# Interface mutations in a minibinder against a TIGR02265 family protein

The target was a TIGR02265 family protein, or possibly one domain of it, from a Polyangiaceae bacterium. Its site was largely helical, with hydrophobic side chains lying alongside a lysine and several arginines.

Target sequence: MGAPLARMQVYVDALPQGLDSYPECVQKASIYREFLVGIDCEALRPELPPTLRAMIDAPAPVTAWVPEVHASALFLAMSDTFADDTAFVDHVYRGNRRLLDSPLYRLLFRVLGPRTILRGARSRWGLFHRGGVEMVLDLPSDNDAKHAALTLEYPPRVIAPLLALSYAGAFRAAAELSGAQDVSVRVQTHGSEHVTYALSWT

Starting binder, 71 residues: GLKKVIKKFDPDELNYLMRDFYKQRKRLKKKIKNAPDPDSPETLELKKLLKETKEIIKAYRELYGDKFDDN

In silico complex, binder last:
């Protein structure tokens, strides 16, 4: 509303070089552009720093690489337009379902089990995230196991607490679309340079 | 249609998905060939999935030509 985008400001202030931090840590622009769907950008853009406002006014091509901290800061600015953190995490969950809800993905998911899809998630992560945020997947050797651990490793403070919760929603969306039932994704540990999720399903 | 959907994908993501579709086609053909009952509901579903998989591969090849081993 009239708020100064407090979450975004706290995030940027915690980074060693503000919005200039970690320039080699990047993500595909298609991600942030999808999450602008449903956002009142006219209300948001006057409050944004020029660098982030440009992402709305002159969006990068969907295949371009943008700094992870720019996309993250924009996500946190968006979060201030939601009633609460739960509503924002749900927005991210729904956006991830849209990104994965296509005839191509649906057909693949109908053939592959959740374990196989999860193994592919690490490879898919590398198509959209480079130079900083890395995914490490811990799958039990038992092919019938219905759980996994997933760790994101990143430069200091790149993933703020609300972003960590939002990624849990993203991983839940992906697991559900891969056919897993009763999916649970929870933040197990969250530190300055890593976050580990516990995933389970039936 | 399918060509319109395929054109919307990031090229790197599309290449990743098509590798999986070529593998899926091969796996489905093998499962159908080895099925103990060719008329079971399970086998009929596999045949439907194979048809849909072939349609995606055909659309991709018509747009971009052969870029993957299709054995």
């Amino acid at each position: 509303m009239g708020a100064p985008l407090a979450r975004m400001q706290v995030y940027v202030d915690a980074l060693p070089q503000g919005l200039d931090s970690y320039p080699e840590c990047v993500q595909k622009a298609s991600i942030y552009r999808e999450f602008l769907v449903g956002i009142d950008c006219e209300a948001l853009r006057p409050e944004l720093p020029p660098t982030l406002r440009a992402m709305i006014d002159a969006p990068a091509p969907v295949t371009a690489w943008v700094p992870e901290v720019h996309a993250s800061a924009l996500f946190l600015a968006m979060s201030d337009t939601f009633a609460d953190d739960t509503a924002f995490v749900d927005h991210v969950y729904r956006g991830n379902r849209r990104l994965l809800d296509s005839p191509l993905y649906r057909l693949l998911f109908r053939v592959l089990g959740p374990r196989t899809i999860l193994r592919g998630a690490r490879s898919r992560w590398g198509l959209f995230h480079r130079g900083g945020v890395e995914m490490v997947l811990d799958l039990p050797s038992d092919n019938d196991a219905k759980h996994a651990a997933l760790t994101l490793e990143y430069p200091p403070r790149v993933i703020a607490p609300l972003l960590a919760l939002s990624y849990a929603g993203a991983f839940r969306a992906a697991a559900e679309l891969s056919g897993a039932q009763d999916v649970s994704v929870r933040v197990q540990t969250h530190g300055s340079e890593h976050v580990t999720y516990a995933l389970s399903w039936t | 249609g399918l060509k319109k959907v395929i054109k919307k994908f990031d090229p790197d993501e599309l290449n990743y998905l098509m590798r999986d579709f070529y593998k899926q086609r091969k796996r489905l053909k093998k499962k159908i060939k080895n099925a103990p009952d060719p008329d079971s509901p399970e086998t009929l579903e596999l045949k439907k999935l194979l048809k849909e998989t072939k349609e995606i591969i055909k659309a991709y090849r018509e747009l971009y030509g052969d870029k993957f081993d299709d054995n």

All structures and effects described here were computed from a model and remain plausible predictions, unverified by measurement. Each variant was made from, and compared with, the best design so far, called the template. All mutations were in the binder, and every contact described joins a binder residue to a target residue.

## The loop and the face of helix 2

The first variant changed aspartate 10 to glycine in the loop before binder helix 2. Asp10 had formed a salt bridge with target Lys28 and rested against Thr63. Taken alone, this mutation was predicted to make binding less tight than the template's, and it was dropped. Gly10 only grazed Thr63. Loss of the charge pair probably contributed, as may the extra backbone freedom of glycine.

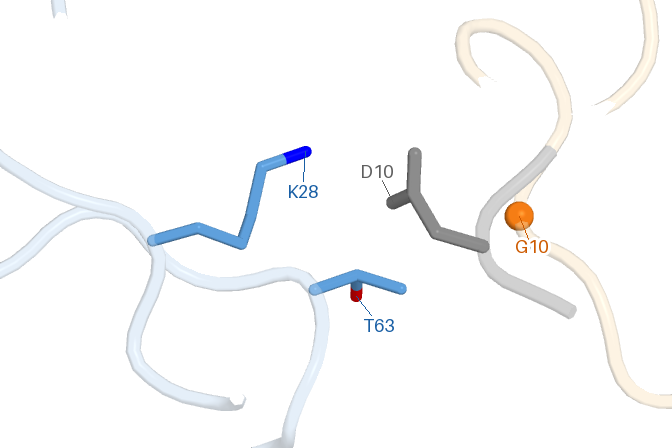
Aspartate 10 to glycine beside target Lys28 and Thr63, with the old residue in gray, the new in orange and the target's in blue. Each close-up shows one of several predicted models, with close polar atoms joined by dashes; the discussion ignores those that don't recur across predictions.

In helix 2, aspartate 20 to asparagine altered a residue lying against target Leu108. The Asn20 form performed better in the model and became the template. It kept the same contact, so the likely benefit was that a neutral amide costs less to shield from water beside a leucine than a carboxylate does.

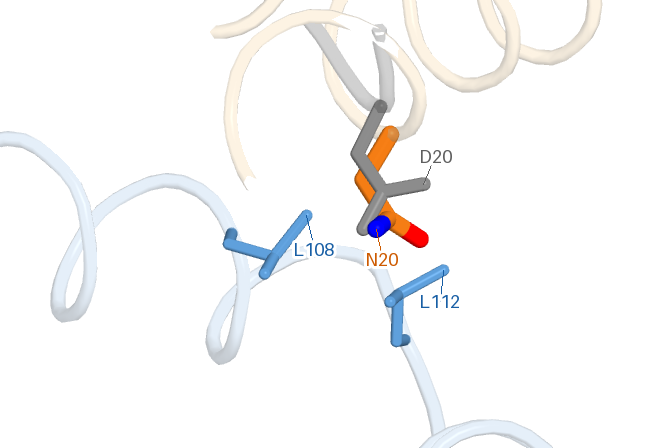
Aspartate 20 to asparagine, with target Leu108 and Leu112.

The next variant combined phenylalanine 21 to tryptophan and arginine 27 to methionine in helix 2 with leucine 49 to phenylalanine in helix 3. Phe21 had contacted target Leu104, Leu107 and Leu108, Arg27 had brushed Leu112, and Leu49 had met Arg110 and Val111. Predicted binding suffered greatly, and the template was kept. Met27 and Phe49 gained hydrophobic contacts, but Trp21 retained only Leu104, hydrogen bonding to its backbone, and binder Glu52 lost its salt bridge to Arg110. The indole may have fitted poorly among the leucines, although its effect was not isolated.

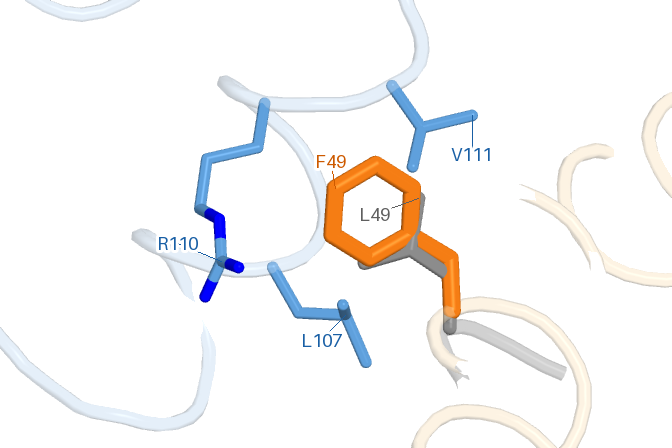
Leucine 49 to phenylalanine, with target Leu107, Arg110 and Val111.

Leucine 17 to phenylalanine enlarged a helix 2 side chain that sat against target Leu104 and Tyr105. The computed affinity was lower than the template's, and the mutation was set aside. Phe17 additionally reached Leu108, but binder Glu13 gave up its hydrogen bond to Tyr105 and its salt bridge to Arg124, pairing with Lys28 instead. The ring may have disturbed these neighboring polar contacts.

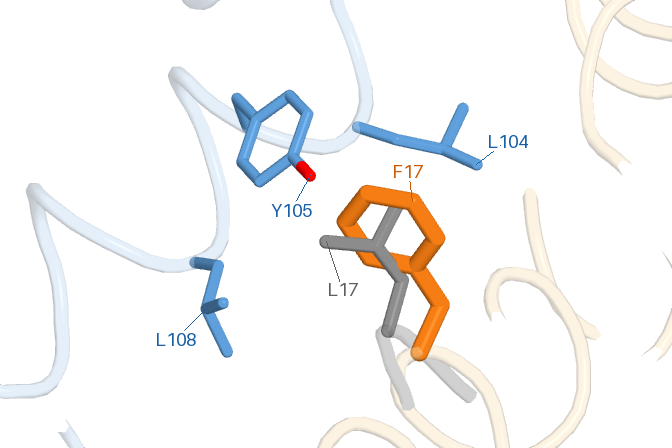
Leucine 17 to phenylalanine, with target Leu104, Tyr105 and Leu108.

## Along the target's leucine-rich helix

Leucine 28 to phenylalanine in helix 2 was paired with isoleucine 56 to valine in helix 3. Leu28 had scarcely reached target Val111, while Ile56 had contacted Leu104 and Leu107. The pair was predicted to be favorable, and both mutations entered the template. Phe28 settled against Val111, Val56 kept both leucines, and binder Leu17, Phe21 and Gln24 gained contacts with target Leu108, Val111 and Leu112, respectively. Fuller coverage of this hydrophobic stretch probably helped, though neither mutation could be credited separately.

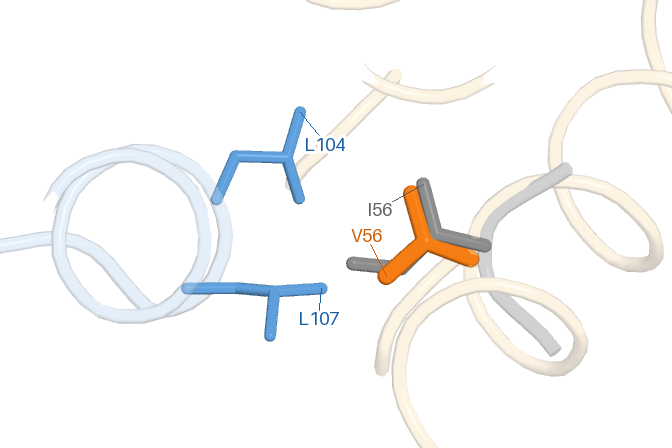
Isoleucine 56 to valine, with target Leu104 and Leu107.

In helix 1, leucine 2 to methionine replaced a residue in marginal contact with target Leu104. Modelled binding strength seemed about level with that of the template, which was retained. Met2 only skimmed Pro103 and Leu104, suggesting that either side chain contributed little at this edge.

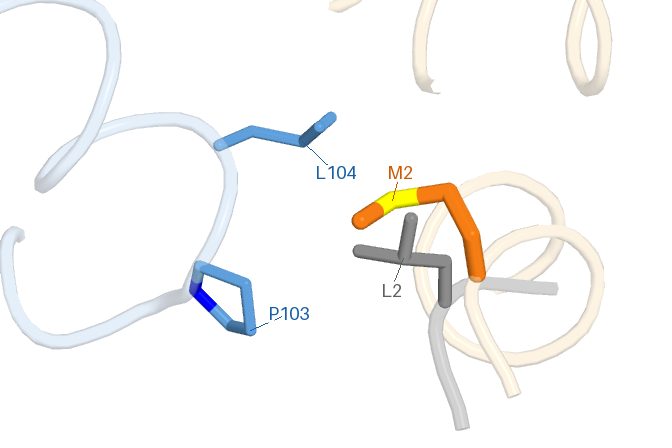
Leucine 2 to methionine, with target Pro103 and Leu104.

Phenylalanine 21 to tyrosine was tested with glutamine 24 to histidine, one helical turn away. Phe21 had touched target Leu104, Leu107, Leu108 and Val111, and Gln24 had touched Val111 and Leu112. This variant was expected to bind far less tightly than the template and was discarded. Tyr21 hydrogen bonded to the Leu104 backbone but lost Leu108 and Val111, and His24 kept only Leu112. Accommodating the hydroxyl may have drawn the ring from its hydrophobic seat, although the histidine could share responsibility.

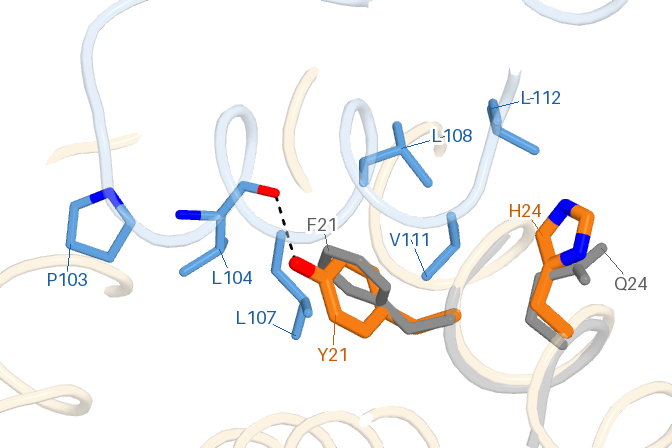
Phenylalanine 21 to tyrosine and glutamine 24 to histidine, with target Leu104, Leu107, Leu108, Val111 and Leu112.

## Helix 2 and its flanking helices

Another variant carried tyrosine 16 to tryptophan, glutamine 24 to serine and, in helix 3, glutamate 45 to arginine. Tyr16 had lain against target Arg124 and Leu127, Gln24 against Val111 and Leu112, and Glu45 had only brushed Arg110 in this template. Against the target, this form performed better in the model, and all three mutations were carried forward. Trp16 kept the tyrosine's partners and added Leu108 and Ser123, with a hydrogen bond to the serine. Ser24 retained Val111, Arg45 stayed marginal, and binder Arg27 gained a hydrogen bond to the Val111 backbone. The indole's wider reach was a plausible, but not isolated, source of the gain.

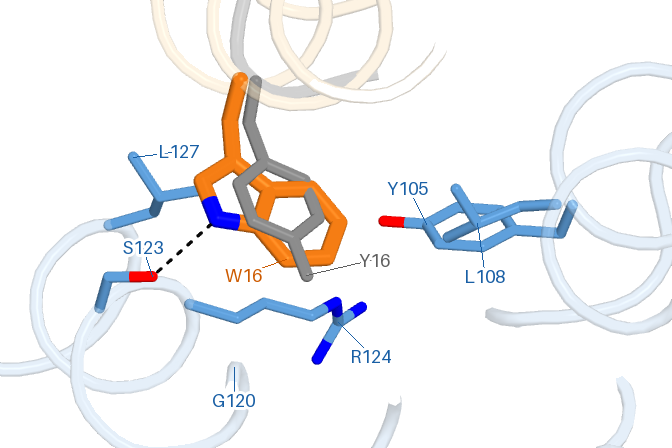
Tyrosine 16 to tryptophan, with target Leu108, Ser123, Arg124 and Leu127.

Leucine 2 to isoleucine and aspartate 12 to asparagine were then combined with leucine 17 to phenylalanine. Leu2 had grazed target Leu104, Asp12 in helix 2 had formed a salt bridge with Arg130, and Leu17 had contacted Leu104, Tyr105 and Leu108. Computed binding suffered, so the template stood. Ile2 remained peripheral, Asn12 lost the salt bridge, and Phe17 found no new partner, while binder Glu13 again lost its packing against Tyr105. The missing charge and the bulkier ring may both have contributed.

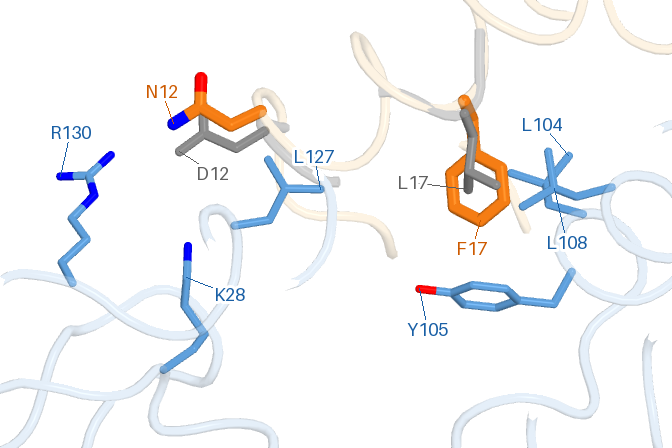
Leucine 17 to phenylalanine and aspartate 12 to asparagine, with target Leu104, Tyr105, Leu108, Leu127 and Arg130.

The following variant changed tryptophan 16 to aspartate, phenylalanine 21 to isoleucine and leucine 49 to aspartate. Trp16 had spanned target Leu108, Ser123, Arg124 and Leu127, Phe21 had met Leu104, Leu107 and Leu108, and Leu49 had leaned on Arg110. Its predicted affinity was far lower than the template's, and it was not kept. Asp16 retained only Leu127, and Ile21 hardly reached the leucines. Asp49 formed a salt bridge with Arg110, which apparently could not offset the loss of both aromatic surfaces.

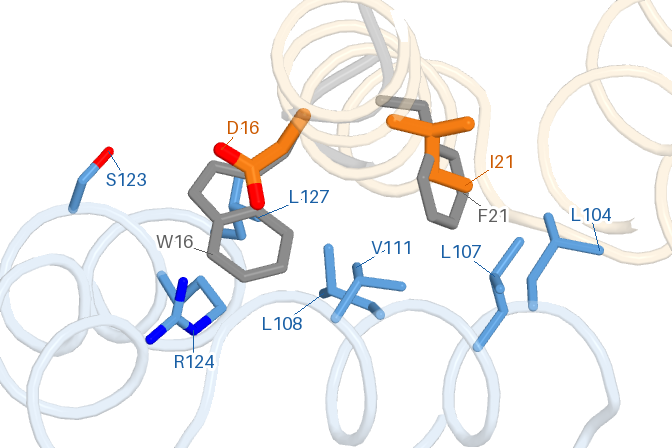
Tryptophan 16 to aspartate and phenylalanine 21 to isoleucine, with target Leu104, Leu107, Leu108, Ser123, Arg124 and Leu127.

Leucine 17 to alanine was paired with phenylalanine 28 to valine. Leu17 had rested on target Leu104, Tyr105 and Leu108, and Phe28 on Val111. The prediction was strongly unfavorable, leaving the template unchanged. Ala17 and Val28 made only glancing contacts, and binder Ile6 lost Leu104. The shorter side chains probably left hydrophobic surface uncovered.

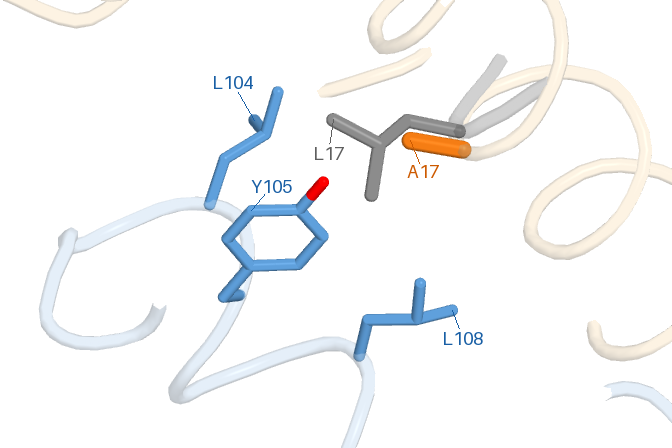
Leucine 17 to alanine, with target Leu104, Tyr105 and Leu108.

## The loop and the interface phenylalanines

Aspartate 10 to arginine was introduced with phenylalanine 28 to tyrosine. Asp10 had paired with target Lys28 and touched Thr63, while Phe28 had covered Val111. Modelled binding strength seemed lower than for the template, and neither mutation was adopted. Arg10 and Tyr28 hydrogen bonded to the backbones of Leu127 and Val111, respectively, but Arg10 placed a positive charge beside Lys28. Replacing attraction with repulsion likely outweighed the new bonds.

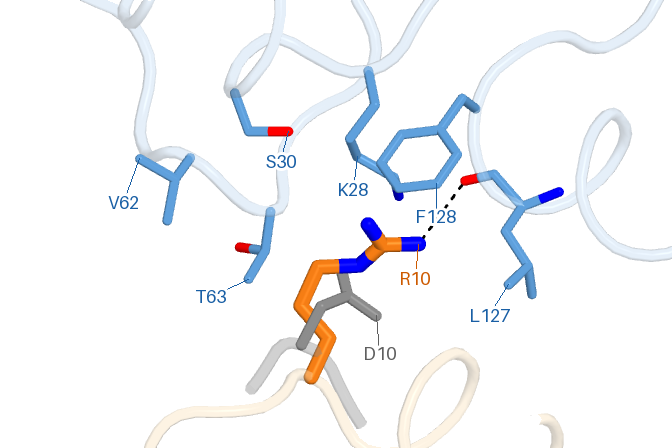
Aspartate 10 to arginine, with target Lys28, Thr63 and Leu127.

Aspartate 10 to asparagine and phenylalanine 21 to tyrosine altered both the partner of target Lys28 and the ring among Leu104, Leu107 and Leu108. Taken together, they were predicted to loosen binding, and the template was retained. Asn10 lost the salt bridge. Tyr21 hydrogen bonded to the Leu104 and Leu108 backbones but no longer packed against Leu104. Either change could account for the result, in line with earlier variants at these positions.

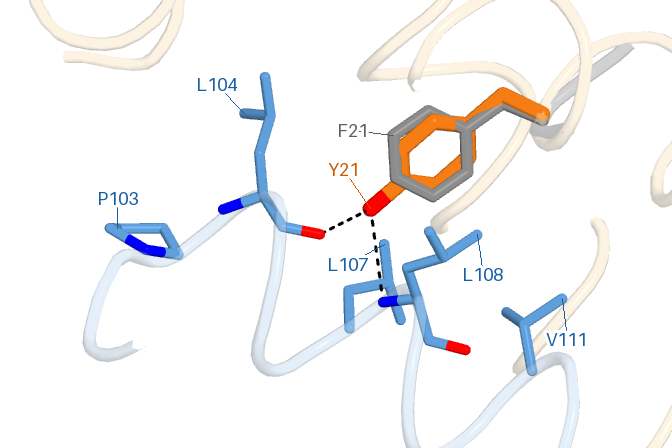
Phenylalanine 21 to tyrosine, with target Leu104, Leu107 and Leu108.

Phenylalanine 9 to leucine in the loop accompanied glutamate 13 to glutamine in helix 2. Phe9 had contacted target Leu104 and Tyr105. Glu13 had hydrogen bonded to Tyr105, touched Phe128 and formed a salt bridge with Arg124. This form performed far worse than the template in the model and was dropped. Leu9 only skimmed Leu104, and Gln13 kept the hydrogen bond but lost the salt bridge. Reduced packing and lost charge were both plausible causes.

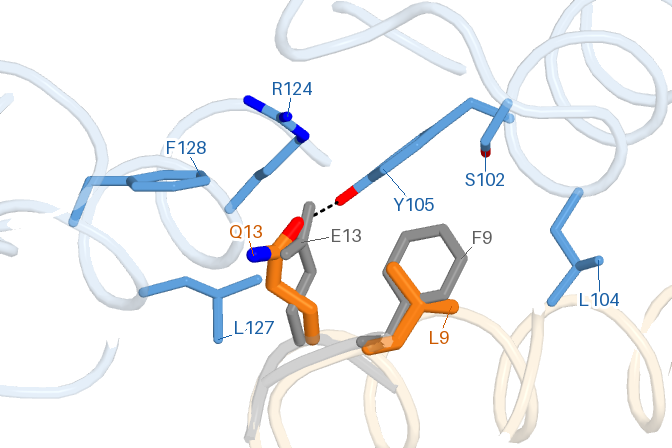
Glutamate 13 to glutamine and phenylalanine 9 to leucine, with target Leu104, Tyr105, Arg124 and Phe128.

## The rim of the interface

Leucine 14 to tyrosine changed a helix 2 residue that had lightly touched target Leu104. Predicted binding suffered, and the template kept its leucine. Tyr14 made no consistent target contact, and binder Ile6 lost Leu104. The contacts explained little here, though Leu14 may have helped position helix 1.

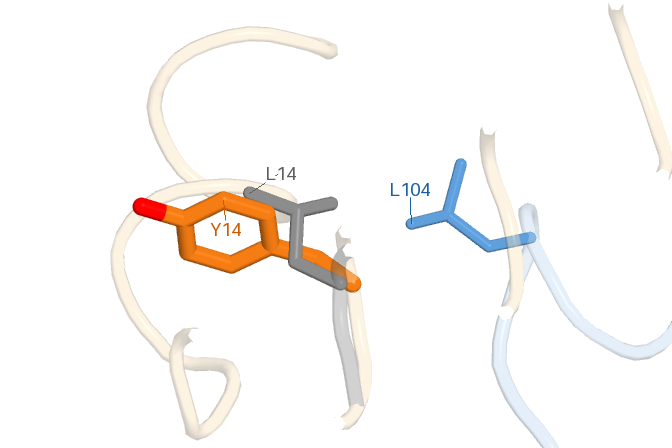
Leucine 14 to tyrosine, with target Leu104.

Aspartate 12 to tryptophan was combined with leucine 49 to tyrosine. Asp12 had paired with target Arg130, and Leu49 had lain against Arg110. The computed affinity was far lower than the template's, and the variant was rejected. Trp12 merely brushed Leu127. Tyr49 added Val111, but binder Leu17, Ser24 and Val56 lost target Leu108, Val111 and Leu107, respectively. Besides removing a salt bridge, the substitutions may have shifted the binder's seating.

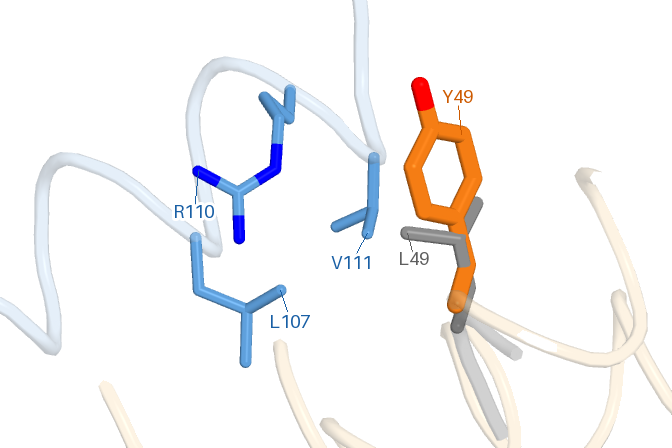
Leucine 49 to tyrosine, with target Leu107, Arg110 and Val111.

## The whole interface

The best design carried aspartate 20 to asparagine, leucine 28 to phenylalanine, isoleucine 56 to valine, tyrosine 16 to tryptophan, glutamine 24 to serine and glutamate 45 to arginine. It was predicted to bind far better than the starting design, with a confidently modelled interface.

Final sequence: GLKKVIKKFDPDELNWLMRNFYKSRKRFKKKIKNAPDPDSPETLRLKKLLKETKEVIKAYRELYGDKFDDN

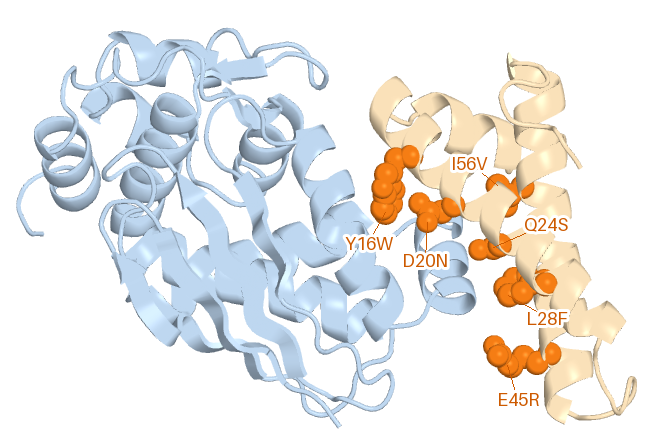
The final complex, with the target in pale blue, the binder in pale orange and side chains differing from the start as orange spheres.

The predictions favored a closely fitted hydrophobic face over target Leu104, Tyr105, Leu107, Leu108 and Val111, supplied by binder Phe9, Leu17, Phe21, Phe28 and Val56. The large ring of Trp16 extended it toward Ser123 and Leu127, and neutral Asn20 was preferred to aspartate beside Leu108. They also favored acidic residues at binder positions 10, 12 and 13, facing target Lys28, Arg130 and Arg124, respectively.

The predictions argued against removing those charges, shrinking the aromatic side chains, placing phenylalanine or alanine at position 17, or placing tyrosine at 14. Every variant that replaced Phe21 or Leu49 also fared worse, even when it gained a hydrogen bond or salt bridge. Single mutations supported the preferences at positions 10, 14, 17 and 20, whereas the others were inferred from combinations and were less certain.